# Substitutions in a nanobody designed against the molybdopterin synthase sulfur carrier subunit

The starting design is a nanobody modelled with CDR2 and CDR3 against the strands and nearby loops of a gammaproteobacterial molybdopterin synthase sulfur carrier subunit. Structures and outcomes are computed, not measured: changes in binding reflect how a structure predictor scores each variant's interface.

Target sequence: MTIKLCFFARFREKLAINEESYTLESTTCTVEQLLMQLAARGEVWSSLFDGSQNVLVAINQNMATLTSSVSDGDEVAFFPPVTGG

Starting nanobody: QVQLQESGGGLVQPGGSLRLSCAASGLTSSIKIMGWFRQAPGKEREFVAMIVLIVGVTDYADSVKGRFTISRDNGKNTVYLQMDSLKPEDTAVYYCAATSRLDPNFDIREEYHSWGQGTQVTVSS

Folding the sequences together gives this model.
């Protein structure tokens, strides 16, 4: 499947990209599985998405959870939490 | 159908501060991002700041980072732009804008579907 990754705030800055067309071999996956695949890229990706910090995710304009499914053509947005400033 | 109304513009000396407000009305539950743009005489309208309403995430143009702060009224249809350490180059008409998409290209004016009529900010000694 192919999805669009959208990065905001410090994720956008640290990755130096706004968006990415991302292709998976599977036809679906959970948000948690997607985060693990991104973290497996290593370096900055690992530091952001390896579970050491909270990540907020939206699928197609709606907030999602770790168990939410991602499907072909989805737009997946990633935000850091804003708690504590 | 979303209507936006800016307020709070005016004349201020260099180093001064102003707070702009943008009140949204109409179909406001559809709004995902609100932002501020500005247009100086003879220039194109440029991005200033944005906020993602549901999560509170913000971003700024480099020229205003550290001096301007965008915020929102919690659970309300109003965003604010606190402008500190104002400079003559900040002189412009400031426009509030809104979009129903979580678009990572939020610094592009064409991604916004609703616009206010603008409020003049003038920074002059």
């Amino acid at each position: 499947m192919t999805i669009k990754l959208c990065f905001f705030a410090r994720f956008r800055e640290k990755l130096a990209i706004n968006e990415e067309s991302y292709t998976l071999e599977s036809t679906t996956c959970t948000v948690e599985q997607l985060l693990m695949q991104l973290a497996a890229r290593g370096e900055v990706w690992s530091s952001l998405f390896d579970g050491s910090q909270n990540v907020l995710v939206a699928i197609n304009q709606n907030m999602a959870t770790l168990t939410s499914s991602v499907s072909d053509g989805d737009e997946v947005a990633f935000f850091p939490p804003v708690t504590g400033g | 159908q979303v209507q936006l109304q800016e307020s709070g513009g005016g004349l201020v000396q260099p180093g001064g501060s102003l707070r702009l407000s943008c009140a949204a009305s109409g179909l406001t539950s559809s709004i995902k991002i609100m932002g501020w743009f500005r247009q100086a005489p003879g220039k194109e309208r440029e991005f200033v700041a944005m906020i993602v309403l549901i999560v509170g995430v913000t971003d700024y143009a480099d020229s205003v980072k550290g001096r301007f702060t965008i915020s929102r009224d919690n659970g309300k249809n109003t965003v604010y732009l606190q402008m500190d350490s104002l400079k003559p180059e900040d002189t412009a008409v400031y426009y509030c804008a809104a979009t129903s998409r979580l678009d990572p290209n939020f610094d592009i004016r064409e991604e916004y579907h609703s616009w206010g009529q603008g409020t003049q900010v003038t920074v002059s000694s």

Numbering is sequential along each chain, and residues belong to the nanobody unless labelled as the target's. M50, V52, I54, V55 and V57 in CDR2 cover a hydrophobic patch formed by target F8, L56, M63 and F79. In CDR3, L102, P104 and F106 add packing. Salt bridges join D59 and D107 to target R12, framework K65 to target E13, and R101 to target E75. Each mutant is compared with the parent sequence, the best design up to that point.

## R to I at position 101, P to R at 104, F to V at 106, D to I at 107

Computed binding goes down sharply, and the mutant cannot be placed reliably on the target. These CDR3 substitutions remove the side chains that pair with target E75 and R12 and two that rest on target F8. Their individual costs cannot be separated.

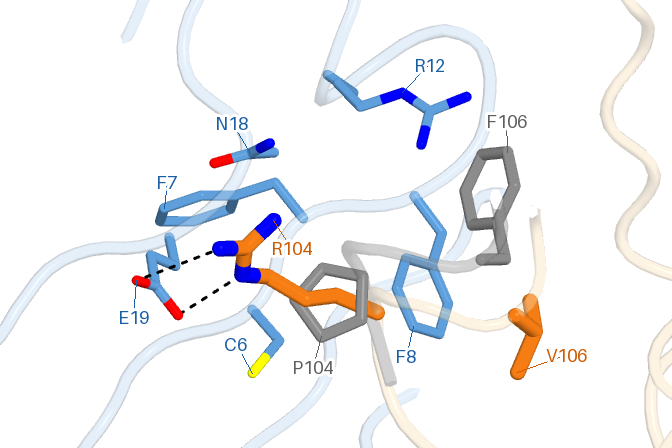
P to R at 104 and F to V at 106 near target F8 and R12, with old side chains gray, new ones orange and target residues blue. Each close-up shows one of several predicted models, with close polar atoms joined by dashes; the discussion ignores those that don't recur across predictions.

## N to S at position 105, F to Y at 106

This mutant is superior by the score and becomes the parent sequence. Y106 keeps the ring's packing on target F8 and R12 and adds a hydrogen bond to the target A9 backbone. Residue 105 switches its hydrogen bond from target E19 to N18. The tyrosine hydroxyl is a plausible source of the gain, although neither substitution is tested alone.

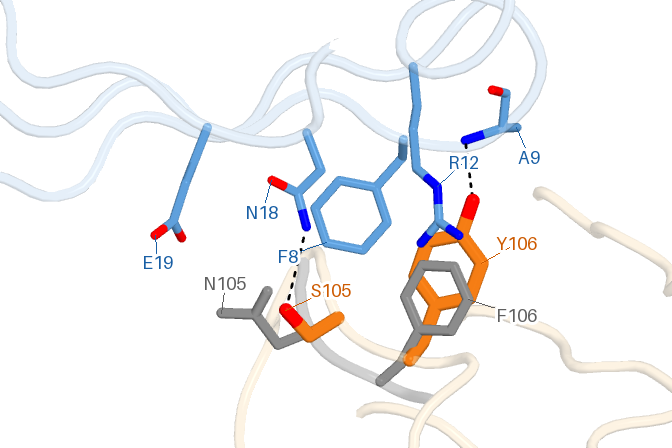
F to Y at 106 and N to S at 105, with target F8, A9, R12, N18 and E19.

## T to L at position 99

The mutant is predicted to bind more tightly, and L99 is carried forward. Neither side chain touches the target consistently, so contacts do not explain the gain. Leucine may help support CDR3 from within the nanobody.

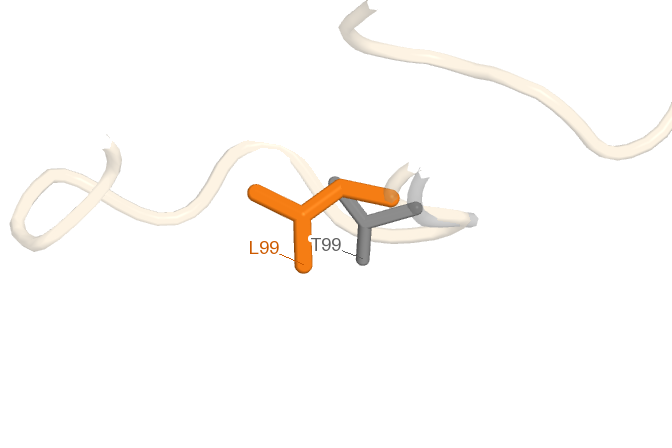
T to L at 99, with no target residue close enough to draw.

## P to V at position 104

Predicted binding is much weaker, and the model finds no dependable pose. P104 nestles against target C6, F8 and N18, while its backbone hydrogen bonds to target R12. Valine is similarly small and nonpolar, which suggests that proline's ring shape and backbone restraint are what matter.

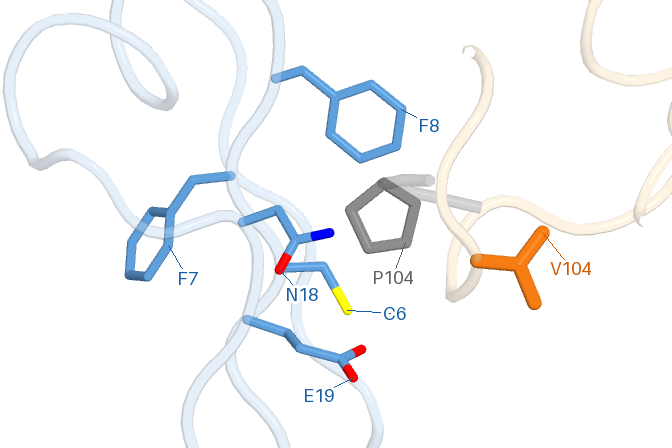
P to V at 104, laid onto the parent's pose, near target C6, F8 and N18.

## R to G at position 101

The result is far inferior by the score. R101 forms a salt bridge with target E75, despite lying near the like charge of target K4. Glycine makes no lasting contact, and neighboring L102 loses its backbone hydrogen bond to target Q61. Added flexibility may unsettle this stretch of CDR3.

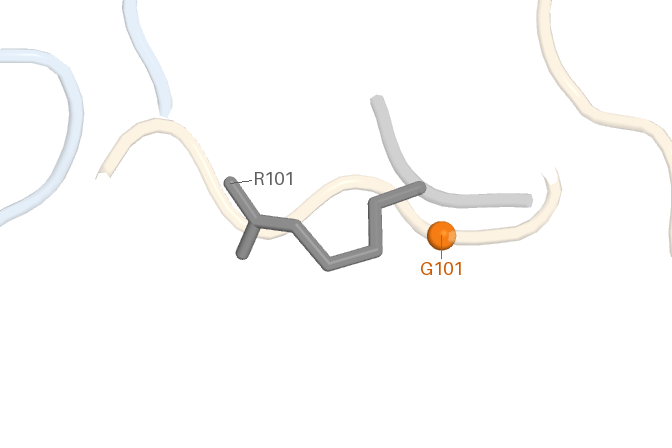
R to G at 101, with the parent laid onto the new pose and no target residue close enough to draw.

## S to T at position 105

Computed binding falls steeply. The hydrogen bond to target N18 disappears, as does the salt bridge from R101 to target E75. Threonine retains a hydroxyl, so the likelier difficulty is that branching next to the backbone distorts the loop.

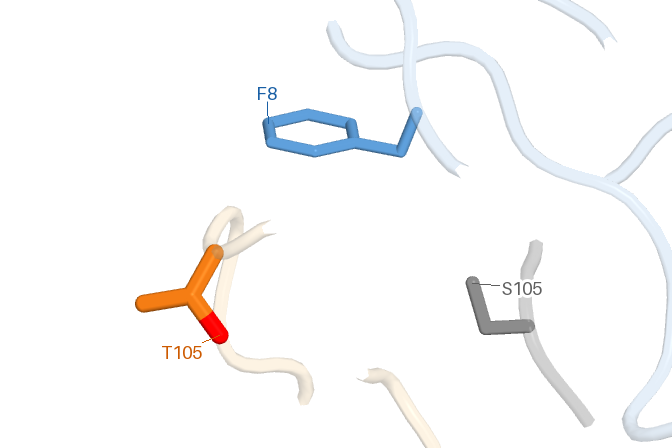
S to T at 105, with the parent laid onto the new pose and target F8 drawn.

## M to I at position 50, G to Y at 56, P to W at 104, Y to F at 106

This mutant is predicted to bind far more weakly, and its placement is uncertain. Three substitutions alter residues lying on target F8, and the fourth adds bulk near target V82. Losing P104 could suffice, given the valine result, but the set also removes the Y106 hydroxyl.

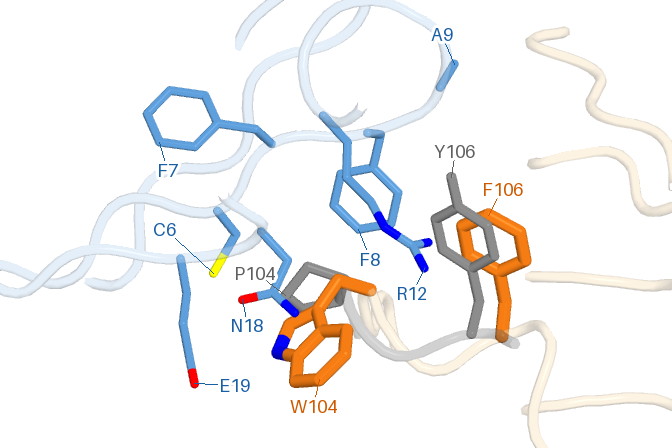
P to W at 104 and Y to F at 106, near target C6, F8, A9 and R12.

## G to P at position 56, V to T at 57, Y to S at 106, D to E at 107

By the score, this combination is greatly inferior. S106 gives up tyrosine's contacts with target F8, A9 and R12, and E107 only grazes target R12, which now pairs with D59. P56 gains packing on target V82, but T57 keeps only target F79, losing P80 and V82. The lost aromatic ring and weakened nonpolar contact probably outweigh the additions.

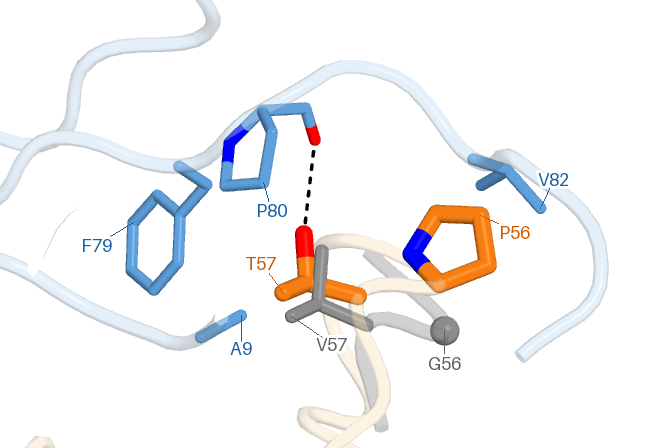
V to T at 57 and G to P at 56, beside target F79, P80 and V82.

## V to T at position 52, V to I at 57, S to Y at 100, L to N at 102

Computed binding drops substantially. T52 and I57 keep their predecessors' partners, while Y100 makes no stable contact. N102 adds a hydrogen bond to target Q61 but leaves target F79. Placing polar groups at 52 and 102, beside the target's aromatic rings, may cost more than that bond returns.

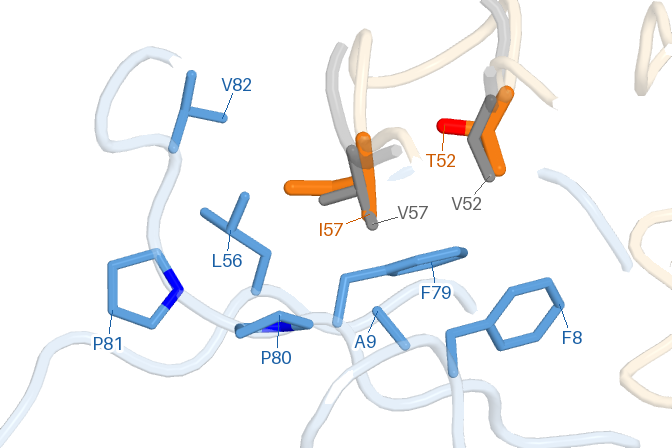
V to I at 57 and V to T at 52, near target F8, F79, P80 and V82.

## V to F at position 55, T to V at 58, R to N at 101, D to V at 103

The mutant scores as far inferior and yields no trustworthy pose. A large ring replaces V55, which fits against target L56, M63 and F79, and N101 lacks the charge to pair with target E75. T58 and D103 make only marginal contacts in the parent. Crowding or a disturbed CDR3 could be responsible.

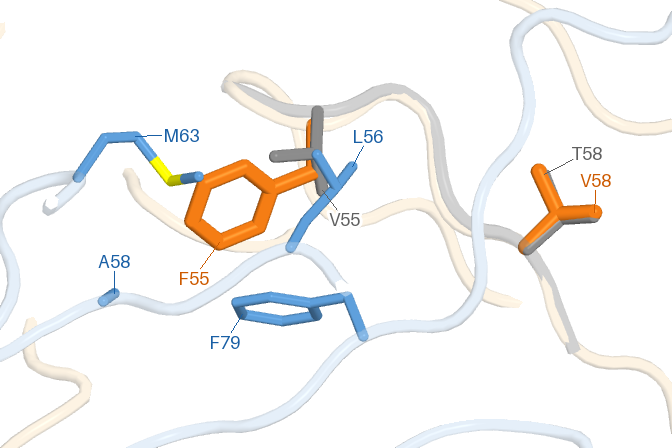
V to F at 55 and T to V at 58, laid onto the parent's pose, near target L56, M63 and F79.

## M to P at position 50, S to T at 100, L to P at 102, S to I at 105

Much weaker binding is predicted, with no reliable docking arrangement. Prolines replace side chains that cover target F8 and F79, and they cannot donate backbone hydrogen bonds, which may matter where L102 meets target Q61. Isoleucine also brings threonine's branching back to position 105.

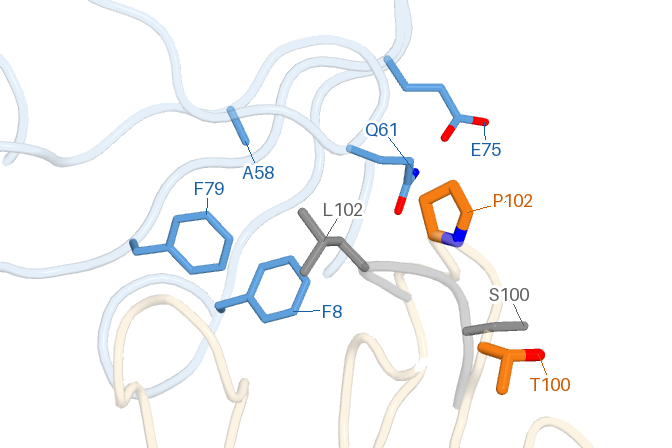
L to P at 102 and S to T at 100, laid onto the parent's pose, near target Q61, E75 and F79.

## L to F at position 102, Y to Q at 106

Computed binding goes down greatly, and the pose is left unresolved. Phenylalanine may be too bulky for leucine's place against target Q61 and F79, while glutamine offers no ring to lay against target F8 and R12. Either change could account for the loss.

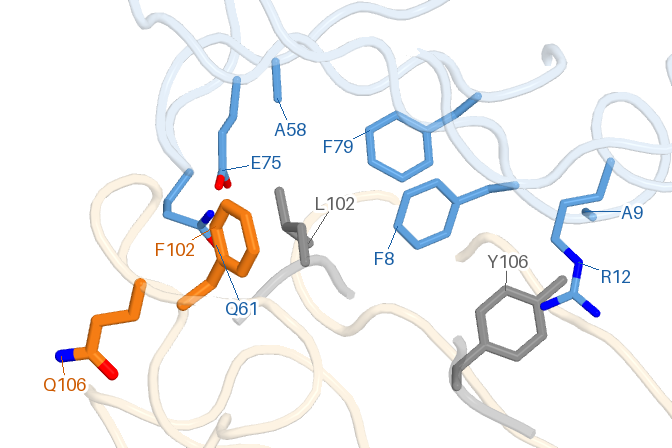
L to F at 102 and Y to Q at 106, laid onto the parent's pose, near target F8, R12, Q61 and F79.

## S to A at position 105

Predicted binding is essentially unchanged, and the parent sequence stays. Alanine only brushes target R12 and N18. Both the hydrogen bond to target N18 and the R101 salt bridge are lost, as with threonine, so neither appears essential. This supports shape as the explanation for threonine's cost.

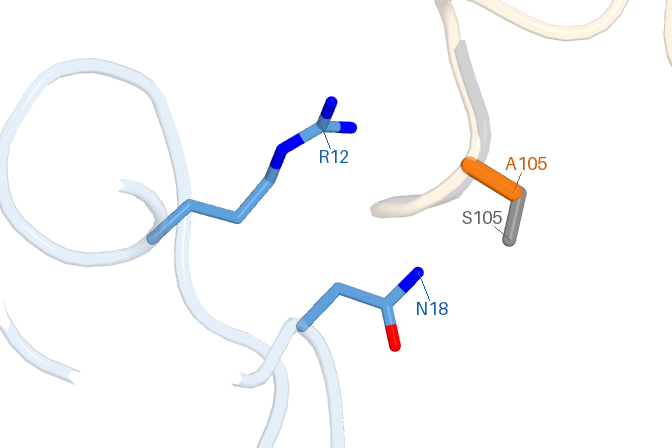
S to A at 105, beside target R12 and N18.

## V to N at position 55, G to D at 56, D to N at 103, S to N at 105

This mutant is predicted to bind more tightly and becomes the parent sequence. The restored N105 hydrogen bonds to both target N18 and E19, and I33 in CDR1 now reaches target F8. N55 still rests on target L56 and M63 but no longer on F79, while residues 56 and 103 remain marginal. The extra contacts may explain the gain, but no single substitution can be credited.

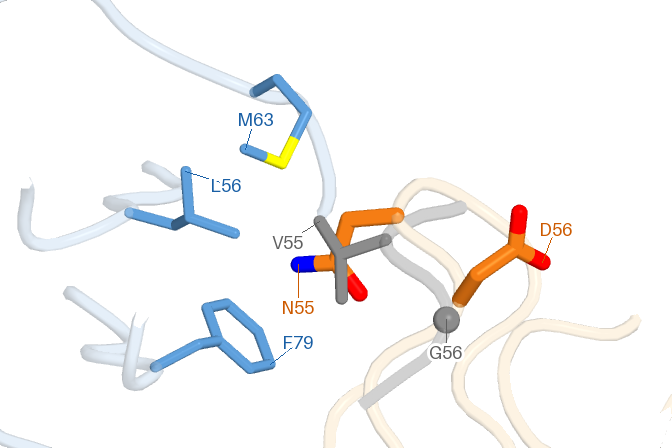
V to N at 55 and G to D at 56, with target L56, M63 and F79.

## I to L at position 54

Computed binding holds about level, and I54 is retained. Both isomers lie against target M63, suggesting that this nonpolar contact tolerates either shape.

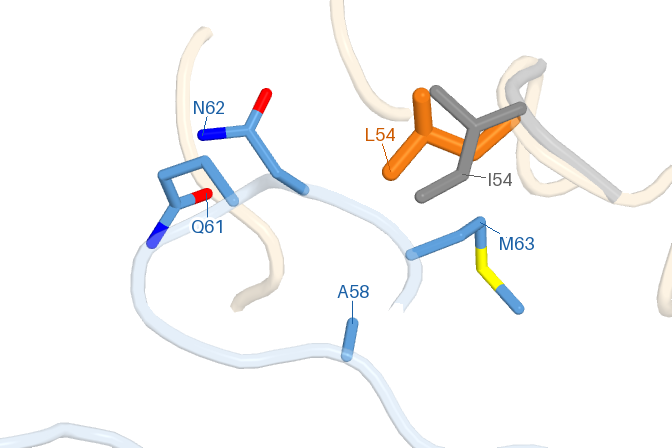
I to L at 54, near target Q61, N62 and M63.

## I to F at position 33, Y to W at 106

The pair is markedly inferior by the score. Both larger side chains still touch target F8, but W106 lacks tyrosine's hydrogen bonds to target R12 and the A9 backbone. V52 also loses target F8, and N105 loses target E19. The added bulk may displace these neighbors.

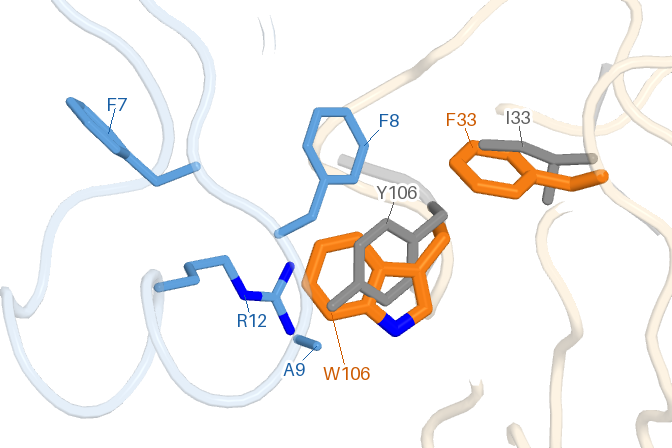
Y to W at 106 and I to F at 33, around target F8, A9 and R12.

## I to L at position 54, D to N at 56, V to I at 57, R to K at 101

The score rates this mutant about equal to the parent sequence, which is kept. L54 stays on target M63, N56 has no persistent contact, and I57 extends from target F79 to L56 and V82. K101 forms a salt bridge with target E75, which R101 hardly touches in this parent. These added contacts bring no evident net benefit.

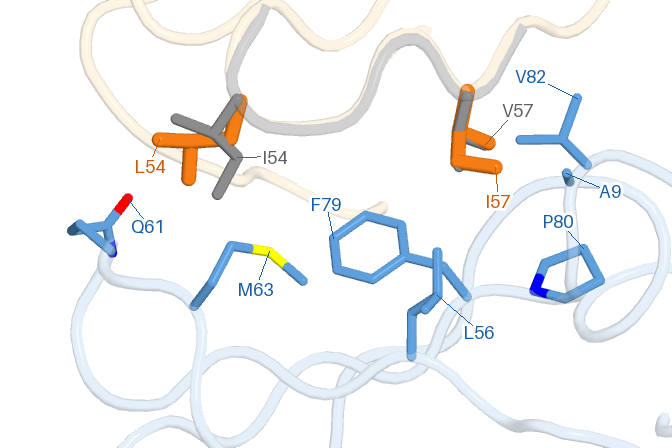
V to I at 57 and I to L at 54, near target L56, M63, F79 and V82.

## The final design

The best design is predicted to bind far more tightly than the start, with a confidently modelled interface. It carries N55, D56, L99, N103 and Y106, and position 105 is back to its original asparagine.

Final nanobody: QVQLQESGGGLVQPGGSLRLSCAASGLTSSIKIMGWFRQAPGKEREFVAMIVLINDVTDYADSVKGRFTISRDNGKNTVYLQMDSLKPEDTAVYYCAALSRLNPNYDIREEYHSWGQGTQVTVSS

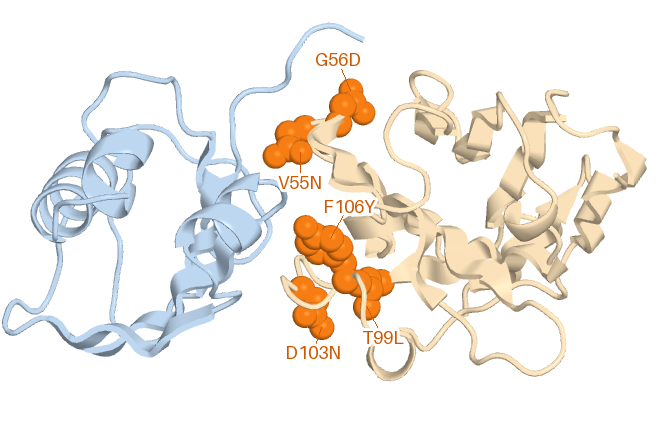
The final complex, with the target pale blue, the nanobody pale orange and side chains that differ from the start as orange spheres.

## What the predictions favor

The predictions favor moderately sized nonpolar side chains over target F8, F79 and M63: I33, V52, V57, L102 and isoleucine or leucine at 54. In CDR3, they favor proline at 104 and tyrosine at 106, which combines packing on target F8 with hydrogen bonds to target A9 and R12. Leucine at 99 helps without steady target contact.

Around this core, the best model pairs D107 with target R12 and K65 with target E13, although neither is tested alone. Position 105 accepts asparagine, serine or alanine, and position 101 accepts arginine or, in the one combination tried, lysine.

The clearest substitutions to avoid are valine at 104, glycine at 101 and threonine at 105. Evidence from combined substitutions also argues against larger rings around target F8, a nonaromatic residue at 106 and replacement of L102.